Mutations in a minibinder against a Flavobacteriaceae peptidase

A tryptophan in a loop of the target, a peptidase from Flavobacteriaceae, lies against the strands of a 66-residue minibinder. All structures and binding outcomes described here are computational estimates, and none has been measured.

Target sequence: MSLDGTTYANTLQIGTATANEATIVYVRFTPSVTGNATGTLIISNTDADAVVVSLSGNSPAVIHNYQTFNQQRLAMGGGYDQSNTQTFNLHNDLTAIETVKMYVKLTCPAGGCDEWDVYANVKVKDPATGELYELGRYITPYWNDNSQLERGFEYDVTDFKSLLTGATELRIRTECWNDKGYQVSVDFDYIEGTPDYPYYAVTPILSYDDWSSSGVPYGVAHNFDLDKTVSIPANAESTHLRTIISGWGHATPEDTGTGRGCAEWCYRTHSVKINGANTFDHYMGPMNCAANPVNNQSPGNWSADRAGWCPGMEVPTRLDVFGTSLAGNTFAFEYDFEDWTNDGENGNAYYATSIFVVVKSNTPINAPIVTN

Starting binder sequence: MKKIWLLKSGKEIIVQAIPPDPDGTILDDSEVTVRLLSKDHKLLEEKKVKYKDYKKLVKELKEKYD

Predicted structure:
């Protein structure tokens, strides 16, 4: 509050006044955080009832936006590729960045979009290992773009912020079936605020996510390694798992009376085991695809529920938070698929699966170590 | 509908169809696309066949390329 509009205090006194004198009081909003704030101005005197004035104000977050891929054509044939890799200059100073969001927009080339609901993702290269890490996965809408979403598909990629800075190599991939495909755009929002921790590190545990058919074979013998040893840095103050999983194929037997083949349609619960104990469950179940805002997908069967995904939607990112930081611990990790046997009559089933361990600290932190 | 076979060579056979009606039923005379992909995910062969005939074509492709 102020009497002159320049010197402000939380209280002030107005001296002796003459009858009908009016005093101008200046009120200043000085936010320490973003968002909506409320308060009160109380005008009081010992000989009168207090007057209470409600105050409100808003301080929006500062956002730094970076356009990367801009209508990049992805297709099968016609001189196009299903993947494109480029290097971009992303935000340099992460110290004041609370959240990083990734957005994926699809537009149709001349002649329209791909007619199929296909596997797609965005990956970032870790320059230390040369490996590509899955930031987000989606399923393309039948026939059309995702323009019913203002920003397109949305992902919180804050867990990867240590890799999403400066010169950054990104890969987009869409399993397009024809030479139309899609035009793919990716942009990032760096949202200013106070991060929960200043230092993040991330290590892949499973990376069976290059194509839908590069996923873990389901219901058959395979040589995919699902058992890992994970070592957490001694200074970790937070530890969680980040999983993206989607099922592919129409393999049989179907669950009795359901018509749901594996692994696209069969509902399953898969488990994360830590030191041999079931610790987290991942239910691959109905998502109410009929309620998808991206509903311009006819004549495709887009409204029918897949197991854990919908055509024209992001594949959910599953976050599993440990009750402790696991600082300095080494544990056995296993991904345990629900028991089922493929009868071999209707092709293969796959689970395209990416799992990361994420650690956070108030001090500089090394990446977790994952070994076989 | 998408059905996938992984061959010993790393090639893939894919059968795909959009159902002709909203209930997702694929009729015997409905067209399906059968594709053979390389291990590097490149299209090697493509044929359109009736739904009732696709298993015969898949068997022929397995015998030829596996």
């Amino acid at each position: 509050m102020s009497l002159d509009g320049t010197t402000y205090a939380n209280t002030l006194q107005i001296g002796t006044a003459t009858a009908n004198e009016a005093t101008i009081v200046y009120v200043r909003f000085t936010p320490s955080v973003t968002g909506n704030a409320t308060g009160t101005l109380i005008i009081s005197n010992t000989d009168a009832d207090a007057v209470v004035v409600s105050l409100s104000g808003n301080s929006p977050a500062v956002i730094h936006n970076y356009q990367t891929f801009n209508q990049q054509r992805l297709a099968m044939g016609g001189g196009y590729d299903q993947s494109n890799t480029q290097t971009f200059n992303l935000h340099n100073d992460l110290t004041a960045i609370e959240t990083v969001k990734m957005y994926v927009k699809l537009t149709c080339p001349a002649g329209g979009c791909d007619e199929w609901d296909v596997y797609a993702n965005v990956k970032v290269k870790d320059p230390a290992t040369g490996e590509l890490y899955e930031l987000g996965r989606y399923i393309t809408p039948y026939w059309n773009d995702n323009s019913q979403l203002e920003r397109g598909f949305e992902y919180d990629v804050t867990d990867f912020k240590s890799l999403l800075t400066g010169a950054t190599e990104l890969r987009i991939r869409t399993e397009c079936w024809n030479d139309k495909g899609y035009q793919v755009s990716v942009d990032f929002d760096y949202i200013e605020g106070t991060p929960d921790y200043p230092y993040y590190a991330v290590t892949p545990i499973l990376s069976y996510d290059d194509w839908s058919s590069s996923g873990v074979p389901y219901g058959v013998a395979h040589n995919f390694d699902l058992d890992k040893t994970v070592s957490i840095p001694a200074n970790a103050e937070s530890t969680h798992l980040r999983t993206i999983i989607s099922g592919w194929g129409h393999a049989t037997p179907e669950d009795t009376g359901t018509g749901r083949g594996c692994a696209e349609w069969c509902y399953r619960t898969h488990s994360v085991k830590i030191n041999g104990a079931n610790t987290f469950d991942h239910y691959m179940g109905p998502m109410n695809c009929a309620a998808n805002p991206v509903n311009n997908q006819s004549p495709g069967n887009w409204s029918a529920d897949r197991a854990g995904w919908c055509p024209g939607m992001e594949v959910p990112t599953r976050l599993d938070v440990f009750g402790t930081s696991l600082a300095g611990n080494t544990f056995a990790f296993e991904y345990d698929f629900e028991d089922w046997t493929n009868d071999g009559e209707n092709g293969n089933a796959y689970y395209a699966t990416s799992i990361f361990v994420v650690v956070k600290s108030n001090t500089p932190i090394n990446a977790p170590i994952v070994t076989n | 509908m998408k059905k996938i076979w992984l061959l010993k060579s790393g090639k893939e056979i894919i059968v795909q169809a959009i159902p002709p009606d909203p209930d997702g039923t694929i009729l015997d005379d409905s067209e399906v696309t059968v594709r053979l992909l390389s291990k590097d995910h490149k299209l090697l062969e493509e044929k359109k066949v009736k739904y009732k005939d696709y298993k015969k074509l898949v068997k022929e492709l397995k015998e030829k390329y596996d």

That tryptophan is target Trp177, and binder Lys2, Ile14, Gln16 and Arg35 gather around it. The binder's first strand forms backbone hydrogen bonds with target His250 and Asn348. Each round is compared with the baseline, meaning the best design so far.

Round 1 makes Ile18Val: predicted binding holds steady versus the baseline. Ile18, in a binder loop, rests on target Trp116, Tyr142 and Trp143, whereas the shorter valine only grazes Trp116. This aromatic packing seems to contribute little in the starting design. Ile18 stays.

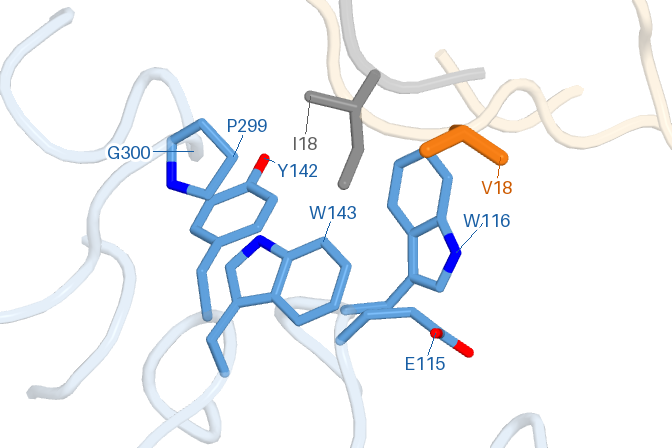
Ile18Val near target Trp116, Tyr142 and Trp143, with the old side chain gray, the new one orange and target residues blue. Throughout, dashed lines are the polar contacts of just the one model drawn; only those that persist from model to model count as bonds in the text.

In round 2, the modelled interface for Ile14Trp is likely better than that of the baseline. On the second strand, isoleucine meets only target Trp177, while tryptophan also reaches Met76 and Glu175. Its broad ring plausibly covers this surface more fully. Meanwhile, binder Lys2 moves its salt bridge from target Glu175 to Asp117, which may also contribute. Trp14 is carried forward.

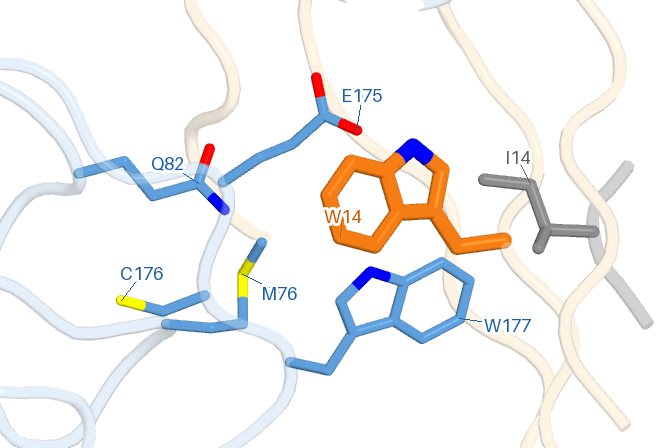
Ile14Trp with target Met76, Glu175 and Trp177.

In round 3, Arg35His is predicted to reduce binding. Arginine, on the third strand, lies against target Met76 and hydrogen bonds to the Trp177 backbone. Histidine touches both residues without forming that bond, and binder Trp14 loses contact with target Met76. The small polar ring may offer too little packing in return, and Arg35 remains.

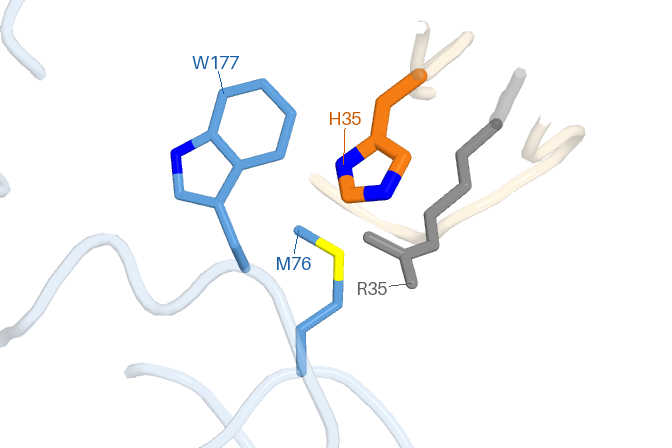
Arg35His beside target Met76 and Trp177.

Round 4 makes Gln16Val: computed binding deteriorates versus the baseline. This second-strand glutamine hydrogen bonds to target Trp116 and leans on Trp177. Valine keeps only the Trp177 contact, suggesting that it is too short to span the pair. Binder Lys2 also swings from target Asp117 back to Glu175. The mutation is dropped.

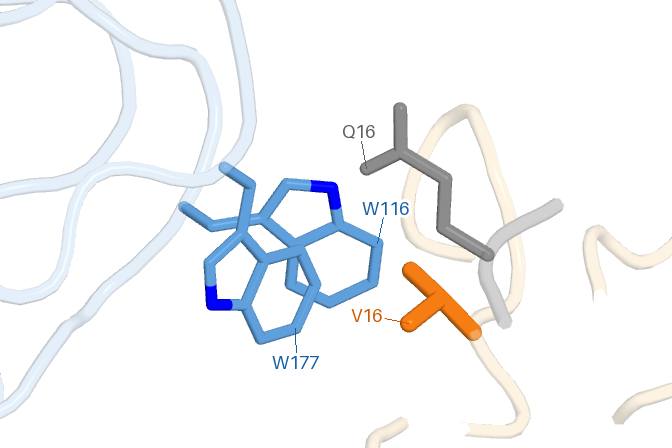
Gln16Val with target Trp116 and Trp177.

In round 5, the predicted interface for His41Phe is likely far worse than that of the baseline. The loop histidine hydrogen bonds to target Gln82 and sits against Trp211. Phenylalanine cannot form that bond and may suit this partly polar patch poorly, but the mutant cannot be placed reliably on the target, so the cause is uncertain. His41 is retained.

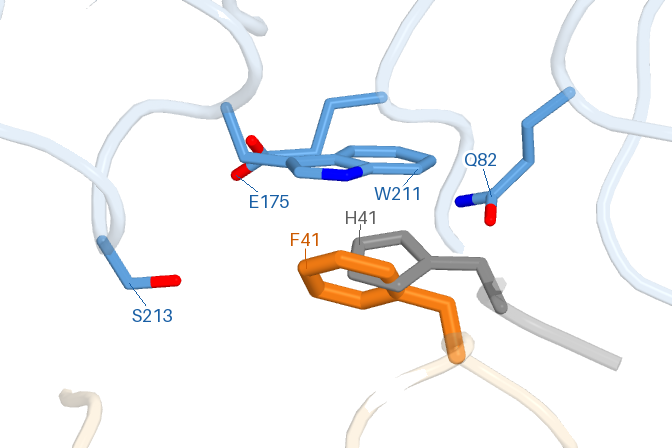
His41Phe near target Gln82, Glu175, Trp211 and Ser213.

In round 6, Arg35Phe boosts predicted binding. Phenylalanine gives up the hydrogen bond to the target Trp177 backbone but stays against Met76, while binder Pro19 gains contact with target Trp143. The bond is thus apparently dispensable, and a large nonpolar ring may match this hydrophobic surface better than arginine or histidine does. Phe35 joins the baseline.

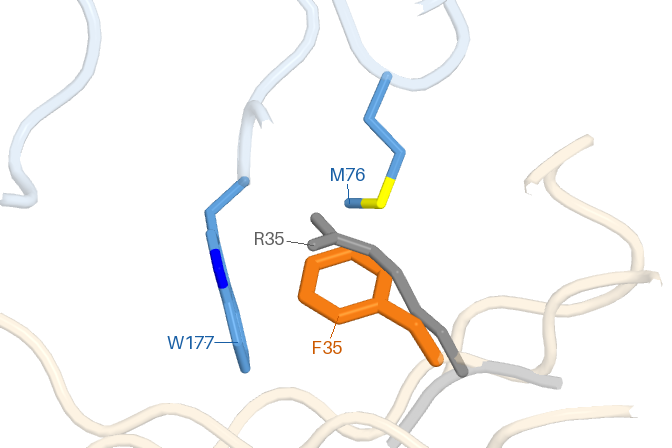
Arg35Phe beside target Met76 and Trp177.

Round 7 combines Lys2Arg, Gln16Met and Asp23Phe: predicted binding improves greatly over the baseline. The binder shifts on the target. On the first strand, Arg2 keeps the lysine's bonds to target Asp117, trades packing against Trp116 and Trp177 for Trp248, and adds a salt bridge to Glu264 and a backbone hydrogen bond with His250. Binder Met16 lacks the glutamine's hydrogen bond but still spans target Trp116 and Trp177. In the binder loop, where Asp23 has no lasting contact, Phe23 settles on target Gly259, Arg260 and Trp265.

An arginine bridging acidic groups and a ring covering fresh surface are both plausible gains, although no single mutation can be credited. All three are carried forward.

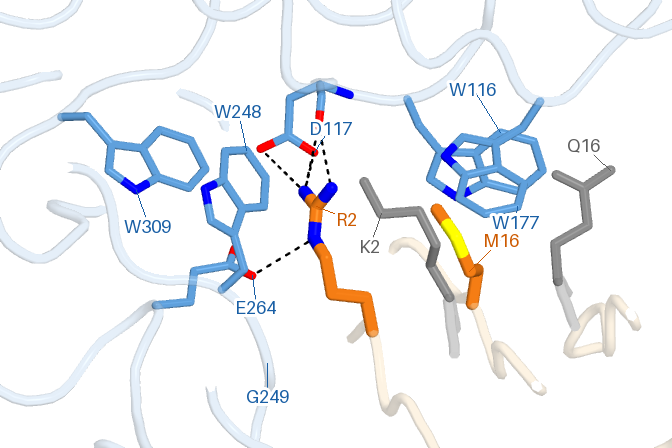
Lys2Arg and Gln16Met among target Trp116, Asp117, Trp177, Trp248 and Glu264.

In round 8, the modelled interface for Pro20Lys, Ser30Glu and His41Arg together is likely on a par with that of the baseline. All lie in binder loops. Pro20 only brushes target Asn301, and Lys20, Ser30 and Glu30 make no persistent contact. Arg41 stays against target Trp211 and replaces the histidine's hydrogen bond, now to Ser213, with a salt bridge to Glu175. One polar interaction may be standing in for another. The baseline is unchanged.

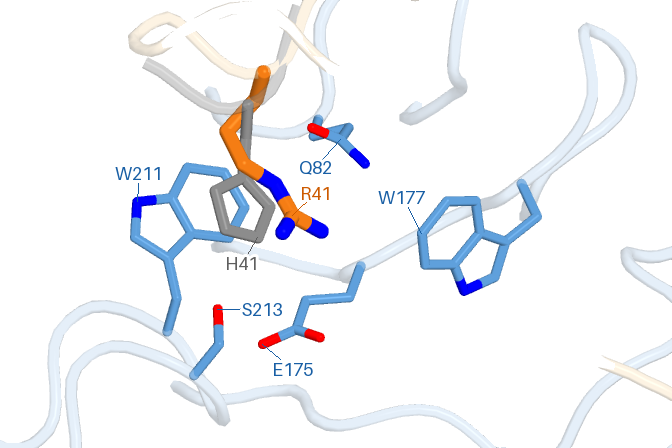
His41Arg near target Glu175, Trp211 and Ser213.

In round 9, Leu43Met does not appreciably alter predicted binding. Either side chain reaches from a binder loop to target Met76, consistent with an even exchange between nonpolar residues of similar size. Leu43 is kept.

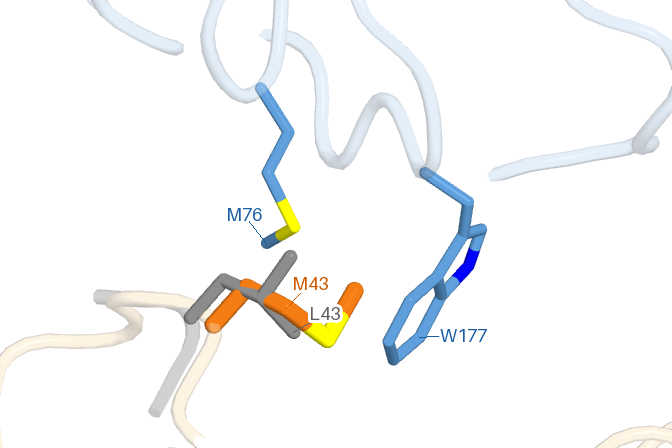
Leu43Met with target Met76 and Trp177.

Round 10 combines Lys3Tyr, Pro22Asp and Tyr65His: expected binding deteriorates versus the baseline. On the first strand, Tyr3 still lies against target His250 and Asn346 but lacks the lysine's hydrogen bond to Asn346. Binder Pro22 nestles against target Trp265, Asn301 and Ala304, whereas aspartate in this loop merely skims Asn301. Position 65, in the binder's helix, has no stable contact in either form. The lost bond or the lost proline packing could be responsible, and the set is discarded.

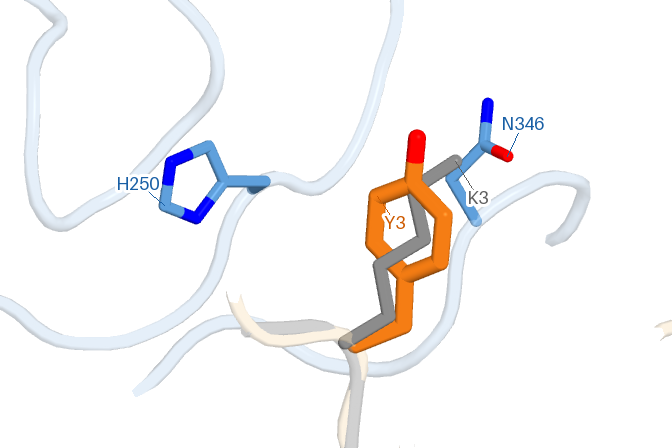
Lys3Tyr beside target His250 and Asn346.

In round 11, the computed interface for Met1Trp is likely equal to that of the baseline. At the start of the first strand, methionine hardly reaches target His250, while tryptophan rests against it. The added contact brings no evident benefit, so Met1 stays.

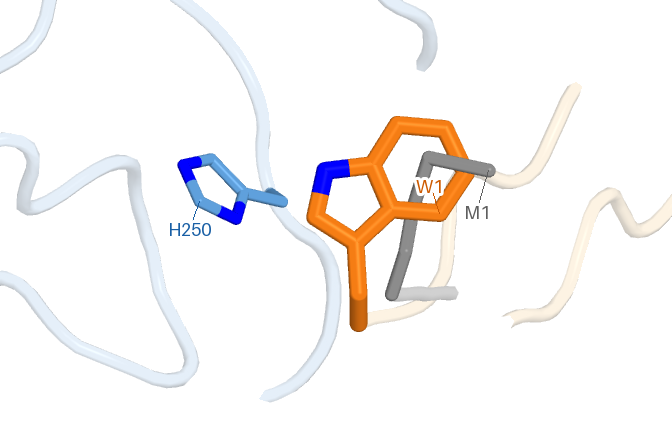
Met1Trp next to target His250.

In round 12, Phe35Leu sharply reduces predicted binding. Both side chains touch target Trp177 in the current pose, so the contacts do not explain the loss. Taken with the arginine and histidine variants, it suggests a preference for a side chain that is both aromatic and nonpolar. Phe35 is retained.

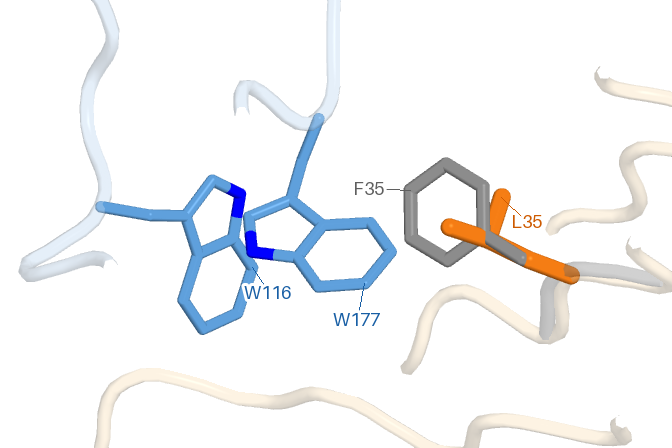
Phe35Leu with target Trp116 and Trp177.

Round 13 restores starting residues with Trp14Ile, Met16Gln and Phe23Asp: predicted binding falls far below the baseline. In the baseline, binder Trp14 meets target Trp177, binder Met16 meets target Trp116 and Trp177, and binder Phe23 covers the patch around target Trp265. The mutant has no dependable pose to compare. Binder Arg2 and Phe35 appear insufficient without this packing, though the reversions cannot be weighed separately. None is kept.

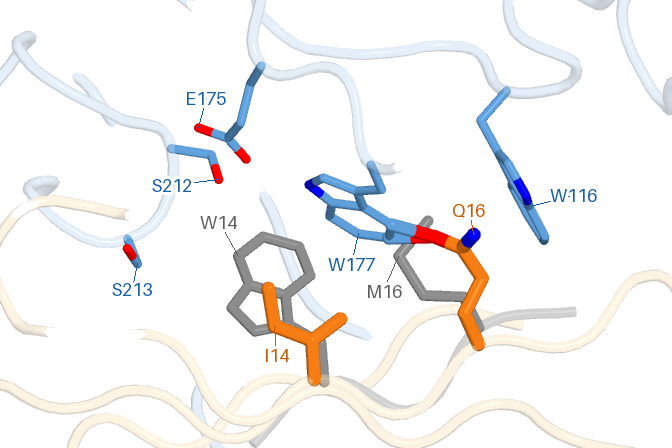
Met16Gln and Trp14Ile near target Trp116, Glu175 and Trp177.

In round 14, the modelled interface for Trp14Arg is likely far worse than that of the baseline. Arginine keeps contact with target Trp177 and adds a salt bridge to Glu175 and a hydrogen bond to the Cys176 backbone. However, binder Arg2 loses target Trp248 and its backbone bond with His250, and binder Ile4 leaves target Tyr350. The new polar bonds seem not to repay the loss of the broad ring and the disturbance to the first strand. Trp14 stays.

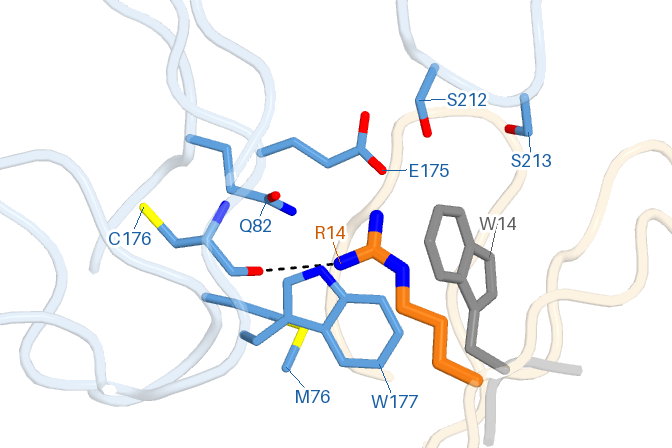
Trp14Arg with target Glu175, Cys176 and Trp177.

In round 15, Met16Val, Ile18Ala and Phe23Met together are predicted to reduce binding severely. Val16 retains target Trp177 but loses Trp116. Ala18 scarcely reaches target Trp116, where isoleucine covers it along with Glu115 and Tyr142. Met23 finds no steady hold on the target surface that phenylalanine occupies. The smaller side chains probably leave too much surface uncovered, with each one's share unknown. The baseline stands.

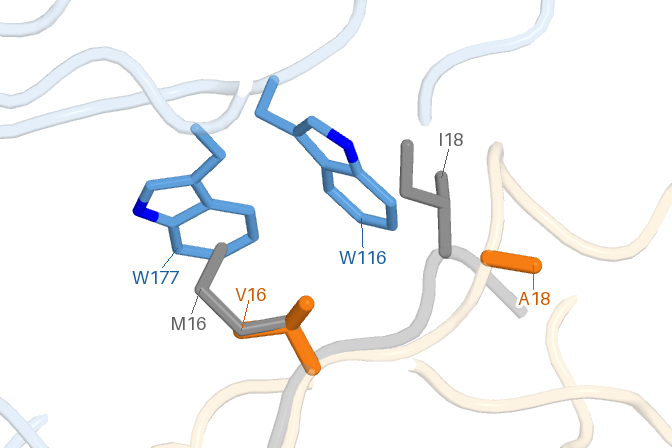
Ile18Ala and Met16Val near target Trp116 and Trp177, with the old binder laid onto the new pose.

Round 16 combines Lys3Met, Ile4Arg and Thr33Phe: computed binding deteriorates greatly versus the baseline. Met3 loses the lysine's contacts with target His250 and Asn346. Arg4 bonds to target Glu175 and Ser212 but gives up the isoleucine's backbone bond with Asn348 and its packing against Tyr350. Binder position 33, on the third strand, makes no lasting contact either way. Binder Arg2 also loses its backbone bond with target His250, so a displaced first strand is a plausible cause. The set is dropped.

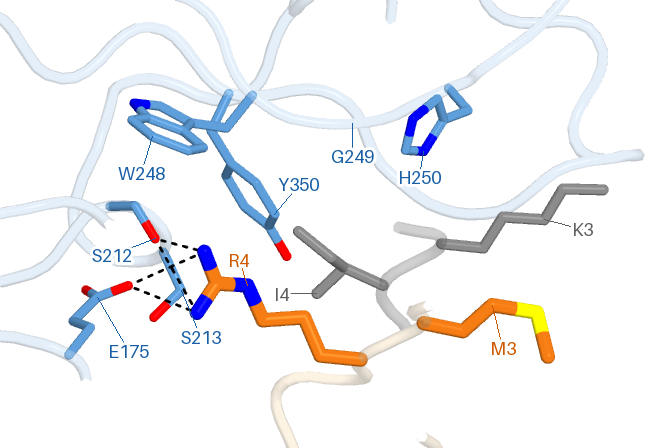
Ile4Arg and Lys3Met among target Glu175, Ser212, His250 and Tyr350.

The best design overall comes from round 7 and is predicted to bind far better than the start. It carries Lys2Arg, Ile14Trp, Gln16Met, Asp23Phe and Arg35Phe.

Final binder sequence: MRKIWLLKSGKEIWVMAIPPDPFGTILDDSEVTVFLLSKDHKLLEEKKVKYKDYKKLVKELKEKYD

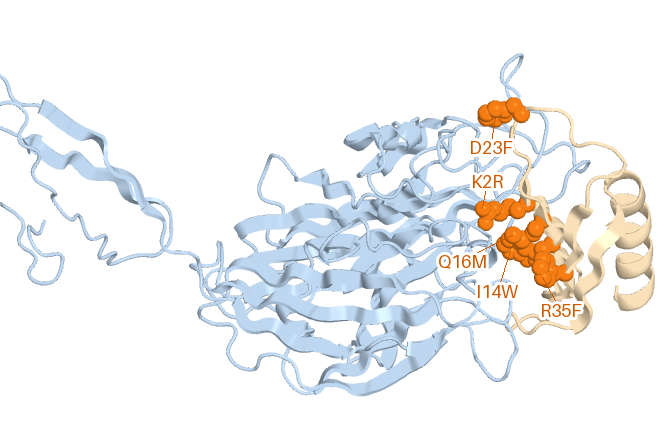
The whole final complex, with the target pale blue, the binder pale orange and side chains that differ from the start as orange spheres.

The predictions favor a binder that covers the area around target Trp177 with large aromatic side chains, tryptophan at position 14 and phenylalanine at 35, each supported by single mutations. Binder position 16 does best with a side chain long enough to reach target Trp116 as well. Grouped mutations point, less certainly, to arginine at 2 between target Asp117 and Glu264, to proline at 22 and phenylalanine at 23 against target Trp265, and to lysine at 3 and isoleucine at 4 holding the first strand along target His250, Asn346 and Asn348.

Binder position 41 appears to need a polar side chain beside target Trp211, whereas positions 1 and 43 tolerate the substitutions tried, as does 18 for valine in the starting design. The predictions disfavor valine at 16, histidine or leucine at 35, phenylalanine at 41, and shrinking several packing residues at once. They also disfavor gaining a salt bridge to target Glu175 at the expense of the first strand's backbone bonds.